# Designing a minibinder for an HTH marR-type domain-containing protein

The target is an HTH marR-type domain-containing protein from Bacillota.

Target sequence: MKKHYGGTLISQIKQLQDRVFNKILKEEGIYEFNGQQGRILFSLWKDEKLSLIELSKRTSLAKTTLSSMVERMKNDGLLIVEESKEDKRSLIIYLSNKTLSLESKINRATKRMGDIFYKGLSEEEASELDRLLNKVKENLKDE

Starting binder: SPEEDVREFAEFLEVQLERIESFLEELRRAGDPEEREALLRRIGFRLEAIEREYREFMERMRAAQ

Computed backbone of the complex, before any changes:
């Protein structure tokens, strides 16, 4: 079996993707958040109210890192953070109306990023790429 | 300005209503109870967002008097 370097490629792709997405955000006139904060916003974009634990799982960010980012984003008016009515120790996090008002721009930015990411791939190739990447992700979650 | 506040509120409302209409169309076609439940939650979320924006908008209008 040949030696493979998918892990190195993933690291490089992440760095390039962040840079390209930040550029796209600026071009769309979105100055309210950066690409790293975008990971949190996209996880909430299904119009869900999530606990910190649930959001940590969806973003693959450690709870301490996520807590700091959420605090900053709350102070910037991007997120609402409330105590859970069912468990006062739990916090519920969701998108603010300020963020919802940016939805058209965010949707355009996300589509542009996807078009760049999958450029030159057939539908079958794109689906296979997603499947394989998900399999690698699942291998890492068990460790 | 009051004129800008009205314009922004109208734009926000139009976007939310368009999204709700999309969810309603999906709801009419959904056969799976779990899918229907998710769509209803998404509609509810947007209705809550509209209510919050309306309350804030009316407060700004009262303050401008």
């Amino acid at each position: 079996m040949k030696k493979h370097y998918g892990g190195t490629l993933i690291s490089q792709i992440k760095q390039l993707q962040d840079r390209v997405f930040n550029k796209i955000l600026k071009e769309e006139g979105i100055y309210e958040f950066n690409g790293q904060q975008g990971r949190i916003l996209f996880s909430l974009w299904k119009d869900e109210k999530l606990s910190l634990i649930e959001l940590s799982k969806r973003t693959s960010l450690a709870k301490t890192t996520l807590s700091s980012m959420v605090e900053r984003m709350k102070n910037d008016g991007l997120l609402i953070v409330e105590e859970s009515k069912e468990d006062k120790r739990s916090l519920i996090i969701y998108l603010s109306n300020k963020t919802l008002s940016l939805e058209s721009k965010i949707n355009r930015a996300t589509k542009r990023m996807g078009d760049i990411f999958y450029k030159g791939l057939s539908e079958e190739e794109a689906s296979e790429l997603d499947r394989l990447l998900n399999k690698v992700k699942e291998n890492l979650k068990d460790e | 300005s009051p004129e800008e506040d009205v314009r922004e509120f109208a734009e926000f409302l139009e976007v939310q209503l368009e999204r709700i209409e999309s969810f309603l169309e999906e709801l009419r076609r959904a056969g799976d109870p779990e899918e229907r439940e998710a769509l209803l939650r998404r509609i509810g979320f947007r209705l809550e967002a509209i209510e919050r924006e309306y309350r804030e908008f009316m407060e700004r209008m009262r303050a401008a008097q």

All structures and all shifts in binding described here come from computation, and none has been checked by measurement.

## Around target Asn97 and Leu100

What happens when the starting binder, our first template, takes Phe45Leu and Arg52Met in helix 2?

Result: The pair is predicted to weaken binding greatly, leaving no reliable placement on the target. Binder Phe45 normally rests against target Asp47, Lys49, Tyr94 and Leu100, while Arg52 hydrogen-bonds to target Asn97. Leucine offers less surface and methionine lacks arginine's donors, so either could be responsible.

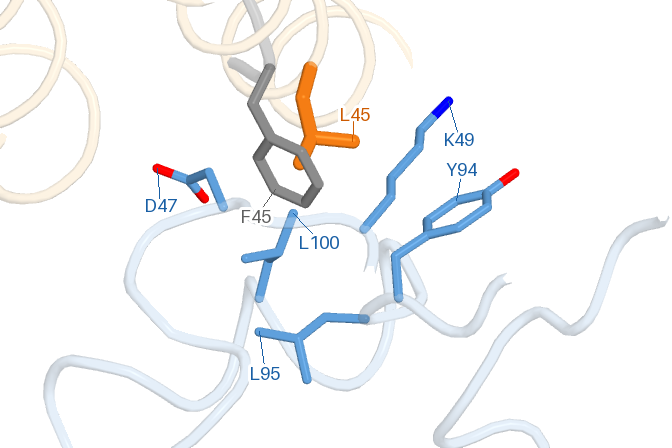
Phe45Leu near target Asp47, Lys49, Tyr94 and Leu100, with the old side chain gray, the new one orange and target residues blue. Only one of the repeated predictions is pictured each time, with dashes for its possible hydrogen bonds; the text counts only contacts that most of the models share.

How does Ala49Leu, also in helix 2, fare?

Result: It is predicted to weaken binding sharply, and the complex becomes uncertain. In the template, Ala49's backbone hydrogen-bonds to target Asn97. Leucine has the same backbone, so its bulk probably obstructs this close approach.

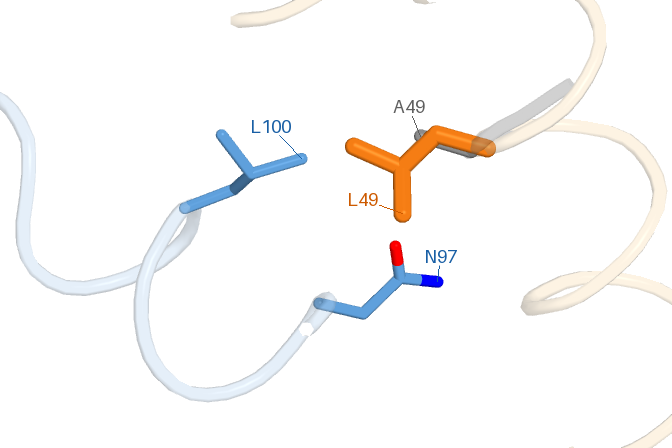
Ala49Leu overlaid on the template's pose, beside target Asn97 and Leu100.

What about Met58Glu, farther along helix 2?

Result: This substitution is predicted to strengthen binding, and the candidate becomes the template. Neither side chain touches the target consistently, but binder Phe12 gains contact with target Leu100. The effect appears indirect, and the contacts do not reveal its cause.

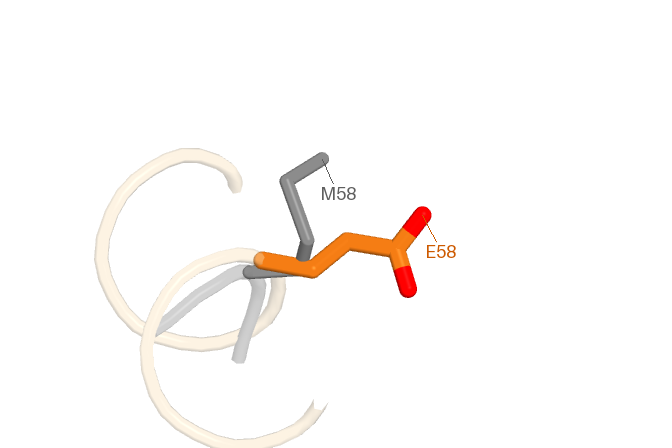
Met58Glu, with no target residue near enough to draw.

What follows from combining Gln16Glu in helix 1 with Ala49Arg?

Result: Together they are predicted to weaken binding severely, with no dependable complex. Gln16 only grazes target Leu100, and glutamate would put a charge beside that nonpolar residue. Arginine, like leucine, may crowd Ala49's approach to target Asn97, though the effects cannot be separated.

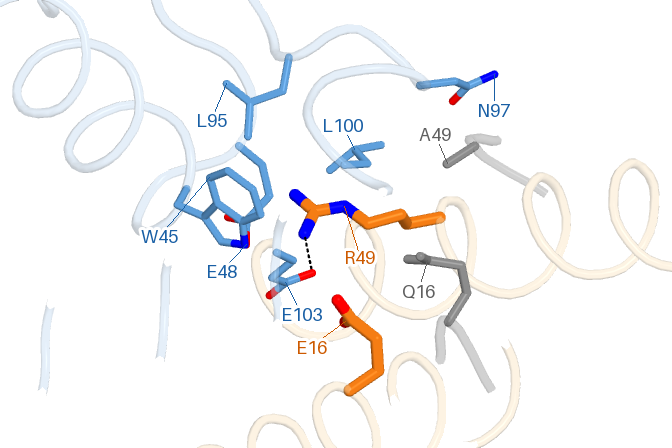
Ala49Arg and Gln16Glu near target Asn97, Leu100 and Glu103.

And if helix 2 carries Phe45Ser and Glu53Arg?

Result: This candidate is predicted to weaken binding greatly, and its position is unresolved. Serine is probably too small to cover the target patch around Tyr94 and Leu100. Arginine reverses the charge of Glu53, which hydrogen-bonds to target Asn97, and cannot accept that bond as a carboxylate does.

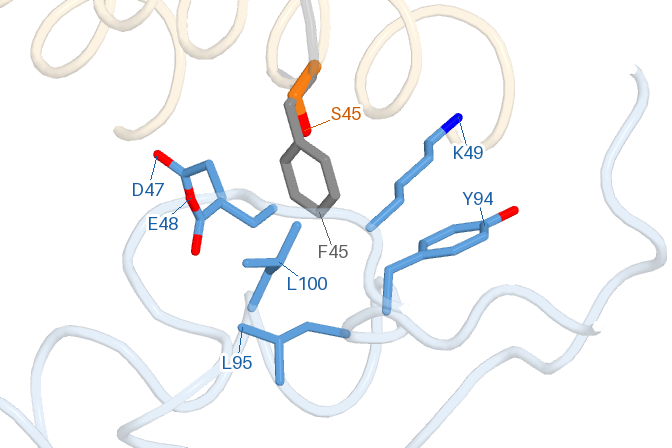
Phe45Ser overlaid on the template's pose, near target Lys49, Tyr94 and Leu100.

## Along the target surface from Asn97 to Glu103

What do Phe12Val in helix 1 and Arg46Lys in helix 2 do?

Result: They are predicted to weaken binding drastically, and no trustworthy arrangement emerges. Phe12 lies against target Asn97, Leu100 and Ser101, a span valine may not cover. Arg46 forms salt bridges with target Asp47 and Glu103; lysine keeps the charge but lacks the broad guanidinium group that may let it reach both.

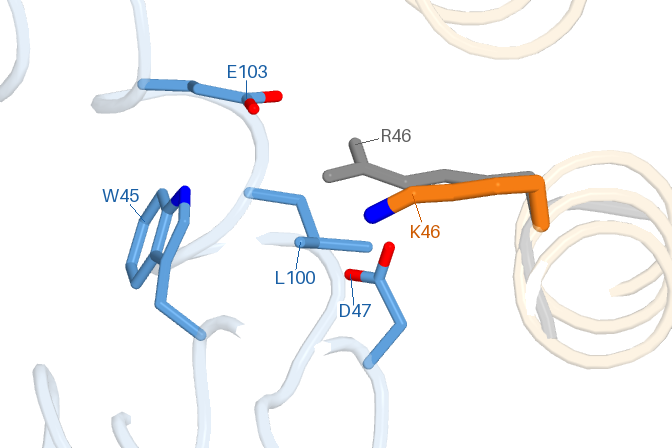
Arg46Lys overlaid on the template's pose, near target Asp47 and Glu103.

How do Phe12Trp and Arg19Tyr, both in helix 1, compare with the template?

Result: The combination is predicted to weaken binding greatly, with no clear docking position. Tryptophan may be too large for Phe12's place by target Leu100. Arg19 leans on target Glu103 and forms a salt bridge with it, which neutral tyrosine cannot do.

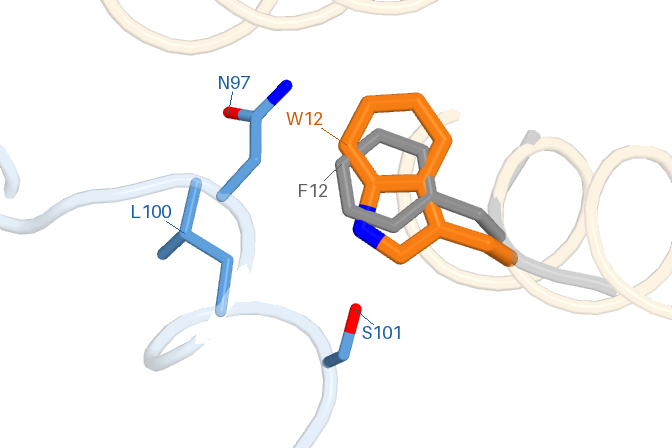
Phe12Trp overlaid on the template's pose, beside target Asn97, Leu100 and Ser101.

What if Phe12Trp is paired with Glu53Asp?

Result: This too is predicted to weaken binding sharply, leaving the complex in doubt. Aspartate keeps Glu53's charge but may fall short of target Asn97. The shared tryptophan is suspect, although it is never tested alone.

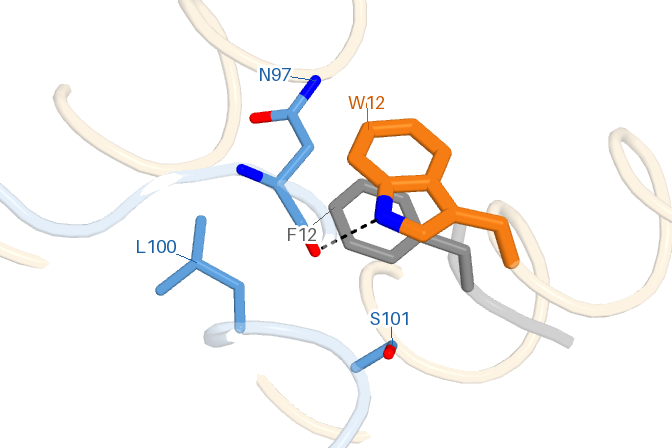
Phe12Trp near target Asn97, Leu100 and Ser101.

Where do Arg19Tyr and Ala49Tyr lead?

Result: The pair is predicted to weaken binding severely, and the binder finds no convincing placement. The charge facing target Glu103 is removed, and a ring replaces the methyl group near target Asn97. Either could hurt, and the outcome is consistent with limited room at binder position 49.

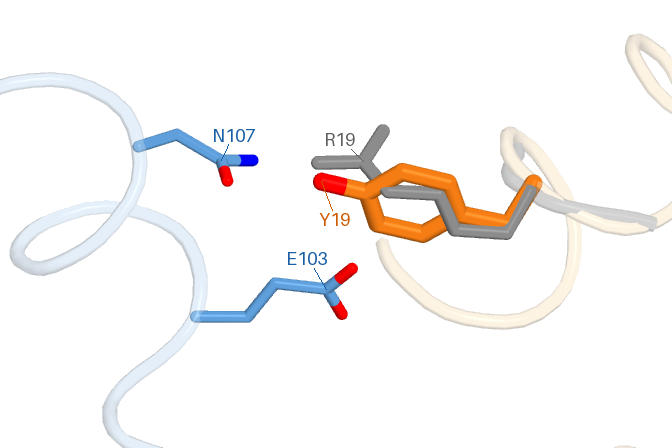
Arg19Tyr overlaid on the template's pose, near target Glu103 and Asn107.

## The target's strands and neighboring loop

What does Phe45Tyr, which adds only a hydroxyl group, do by itself?

Result: It is predicted to weaken binding, though the binder still docks. Tyrosine keeps phenylalanine's partners, touches target Glu48 and hydrogen-bonds to the backbone of target Leu95, while binder Arg52 settles against target Asn97. These gains do not explain the decline; perhaps stripping water from the hydroxyl costs more than its bond repays.

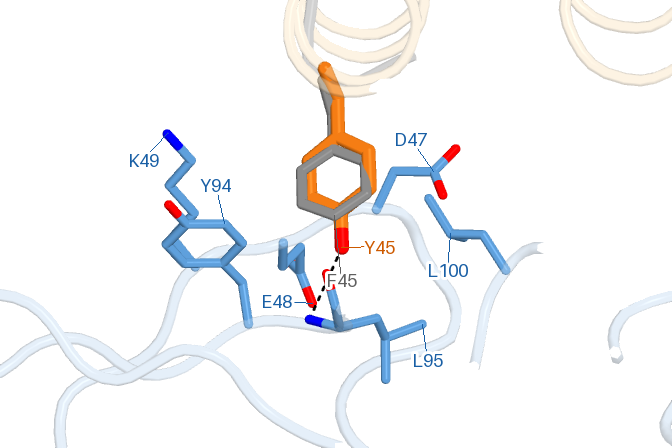
Phe45Tyr among target Glu48, Tyr94, Leu95 and Leu100.

How does tyrosine fare farther along helix 2, as Arg52Tyr?

Result: The substitution is predicted to weaken binding greatly, without a reliable complex. In this template, Arg52 lies against target Ile80 while hydrogen-bonding to Asn97. A long, flexible chain with a polar tip suits both jobs, which a rigid ring probably cannot combine.

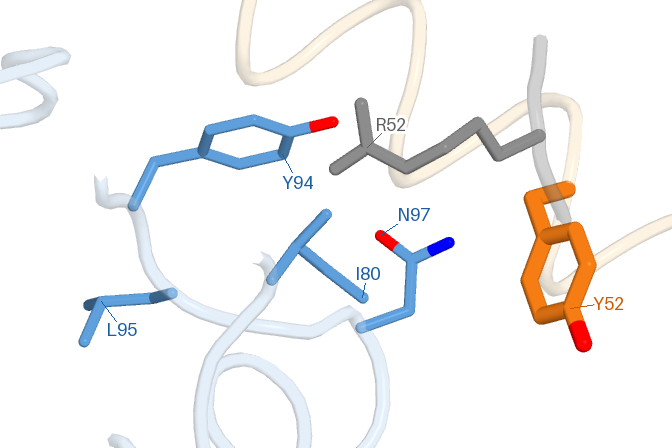
Arg52Tyr near target Ile80, Tyr94 and Asn97.

What is the effect of Phe23Leu in helix 1?

Result: This candidate is predicted to weaken binding. Phe23 just brushes target Asp47, whereas leucine makes no lasting contact, and binder Arg42 loses its contact with target Lys46. The ring may therefore help position neighboring side chains against this loop.

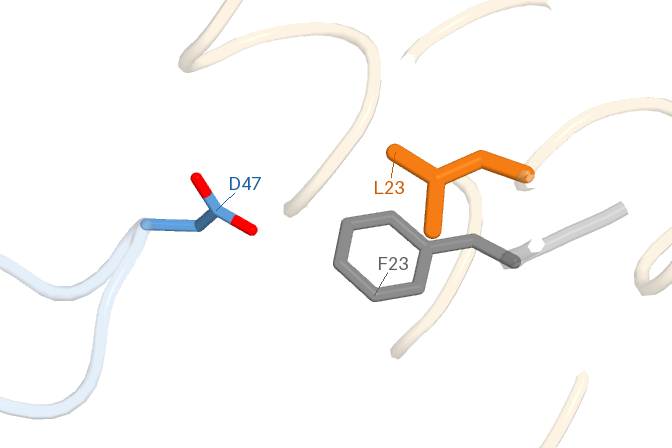
Phe23Leu beside target Asp47.

What happens when Phe45Tyr is joined by Glu48His in the binder's helix 2?

Result: They are predicted to weaken binding sharply, and the docking becomes uncertain. Binder Glu48 forms a salt bridge with target Lys49, which mostly neutral histidine cannot replace. Since Phe45Tyr alone does less harm, losing this charge pair probably adds to the damage.

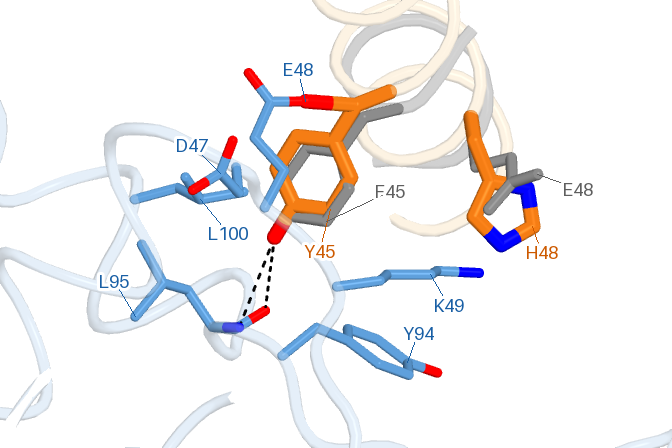
Phe45Tyr and Glu48His near target Asp47, Lys49 and Tyr94.

## Around target Glu103 and Asp47

What comes of Val15Ala and Glu21Arg in helix 1?

Result: The pair is predicted to strengthen binding and becomes the template, retaining Met58Glu. Val15 only skims target Glu103, and neither new side chain contacts the target consistently. Binder Arg41, however, gains hydrogen bonds to the backbone of target Lys46 and Asp47. A subtle repositioning is plausible, but neither substitution can be credited alone.

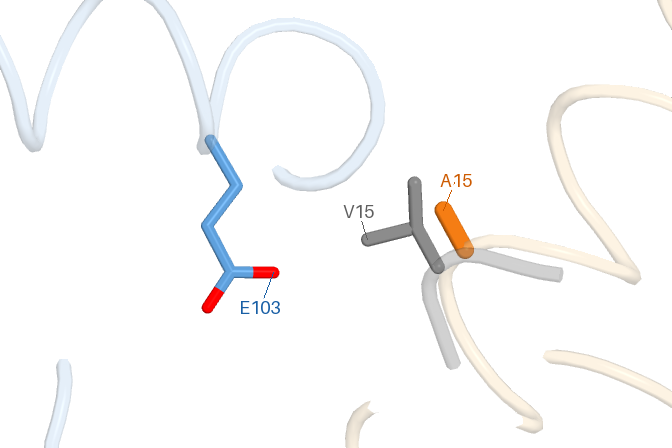
Val15Ala near target Glu103.

How does this template respond to Arg42Met in helix 2?

Result: The change is predicted to weaken binding greatly, leaving no credible placement. Arg42 hydrogen-bonds to the backbone of target Trp45, lies along Lys46 and Asp47, and forms a salt bridge with Asp47. Methionine offers a long chain without the charge or donors, suggesting that the polar tip matters.

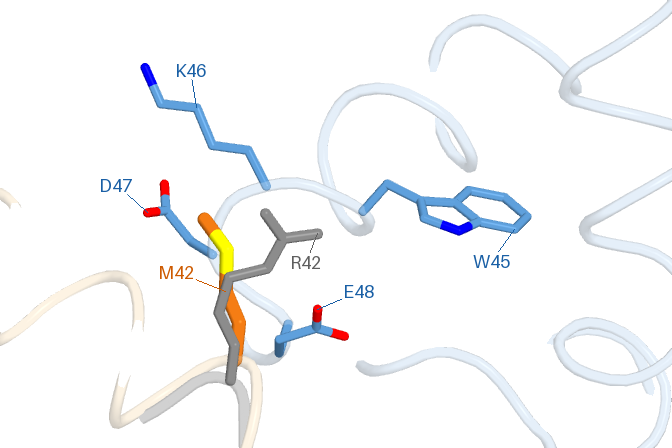
Arg42Met near target Trp45, Lys46 and Asp47.

What about Phe45Tyr with Glu48Arg in the binder?

Result: This candidate is predicted to weaken binding severely, and its complex is unresolved. Tyrosine is already unfavorable on its own, and arginine replaces the acidic partner of target Lys49 with a positive charge that probably repels it.

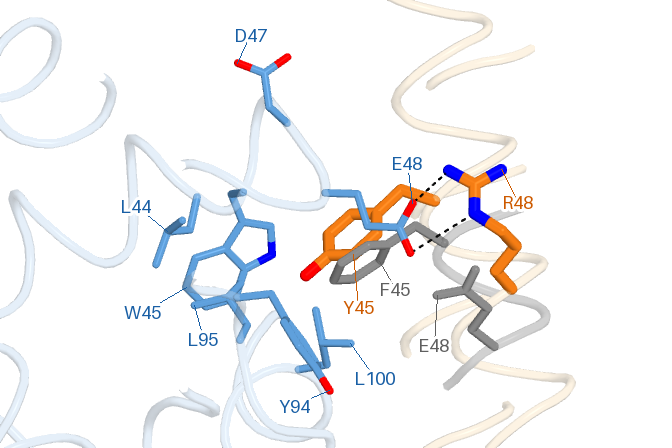
Phe45Tyr and Glu48Arg near target Asp47, Tyr94 and Leu100.

How do Arg42Val and Glu53Asn fare together?

Result: They are predicted to weaken binding drastically, with no dependable docking. Valine cannot supply Arg42's polar bonds to target Trp45 and Asp47, and the shorter, neutral asparagine may miss target Asn97. The methionine candidate suggests that losing Arg42 could be enough.

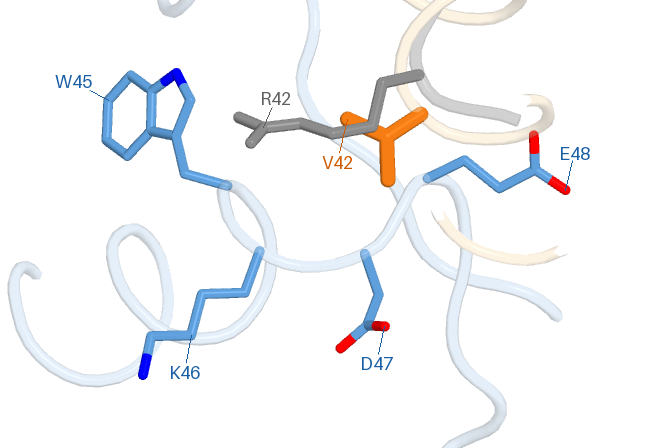
Arg42Val near target Trp45, Lys46 and Asp47.

## What the target wants from a binder

The best design carries Val15Ala, Glu21Arg and Met58Glu, and is predicted to bind far more strongly than the starting binder.

Final binder: SPEEDVREFAEFLEAQLERIRSFLEELRRAGDPEEREALLRRIGFRLEAIEREYREFEERMRAAQ

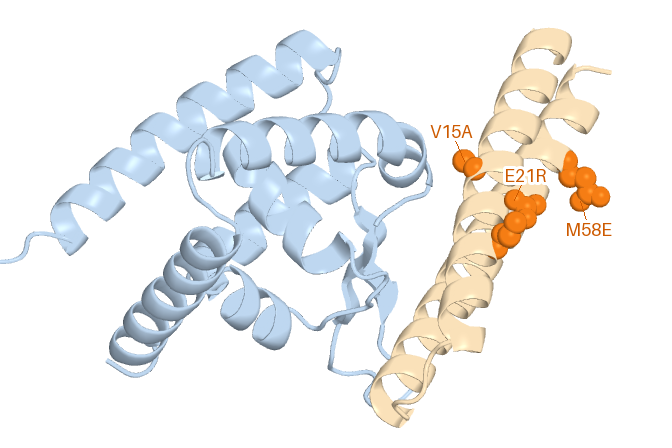
The final complex, with the target pale blue, the binder pale orange and side chains that differ from the start as orange spheres.

The predictions favor keeping the central contacts, since the improvements come from positions with little or no direct contact. On the binder, they favor phenylalanine at 45 against target Tyr94 and Leu100, at 12 against Leu100 and Ser101, and at 23 near Asp47.

They also favor matched charges: binder Arg41 and Arg42 engage the target's loop around Asp47, Arg46 links Asp47 and Glu103, Arg19 meets Glu103, and binder Glu48 pairs with target Lys49. Around target Asn97, they favor a small Ala49 with long, polar Arg52 and Glu53.

The case is most direct at binder positions 23, 42, 45, 49 and 52, each tested alone; elsewhere it rests on contacts and paired substitutions. The predictions argue against bulk at 49, a hydroxyl or smaller side chain at 45, a ring at 52, and removing or reversing the charges that face the target's loop.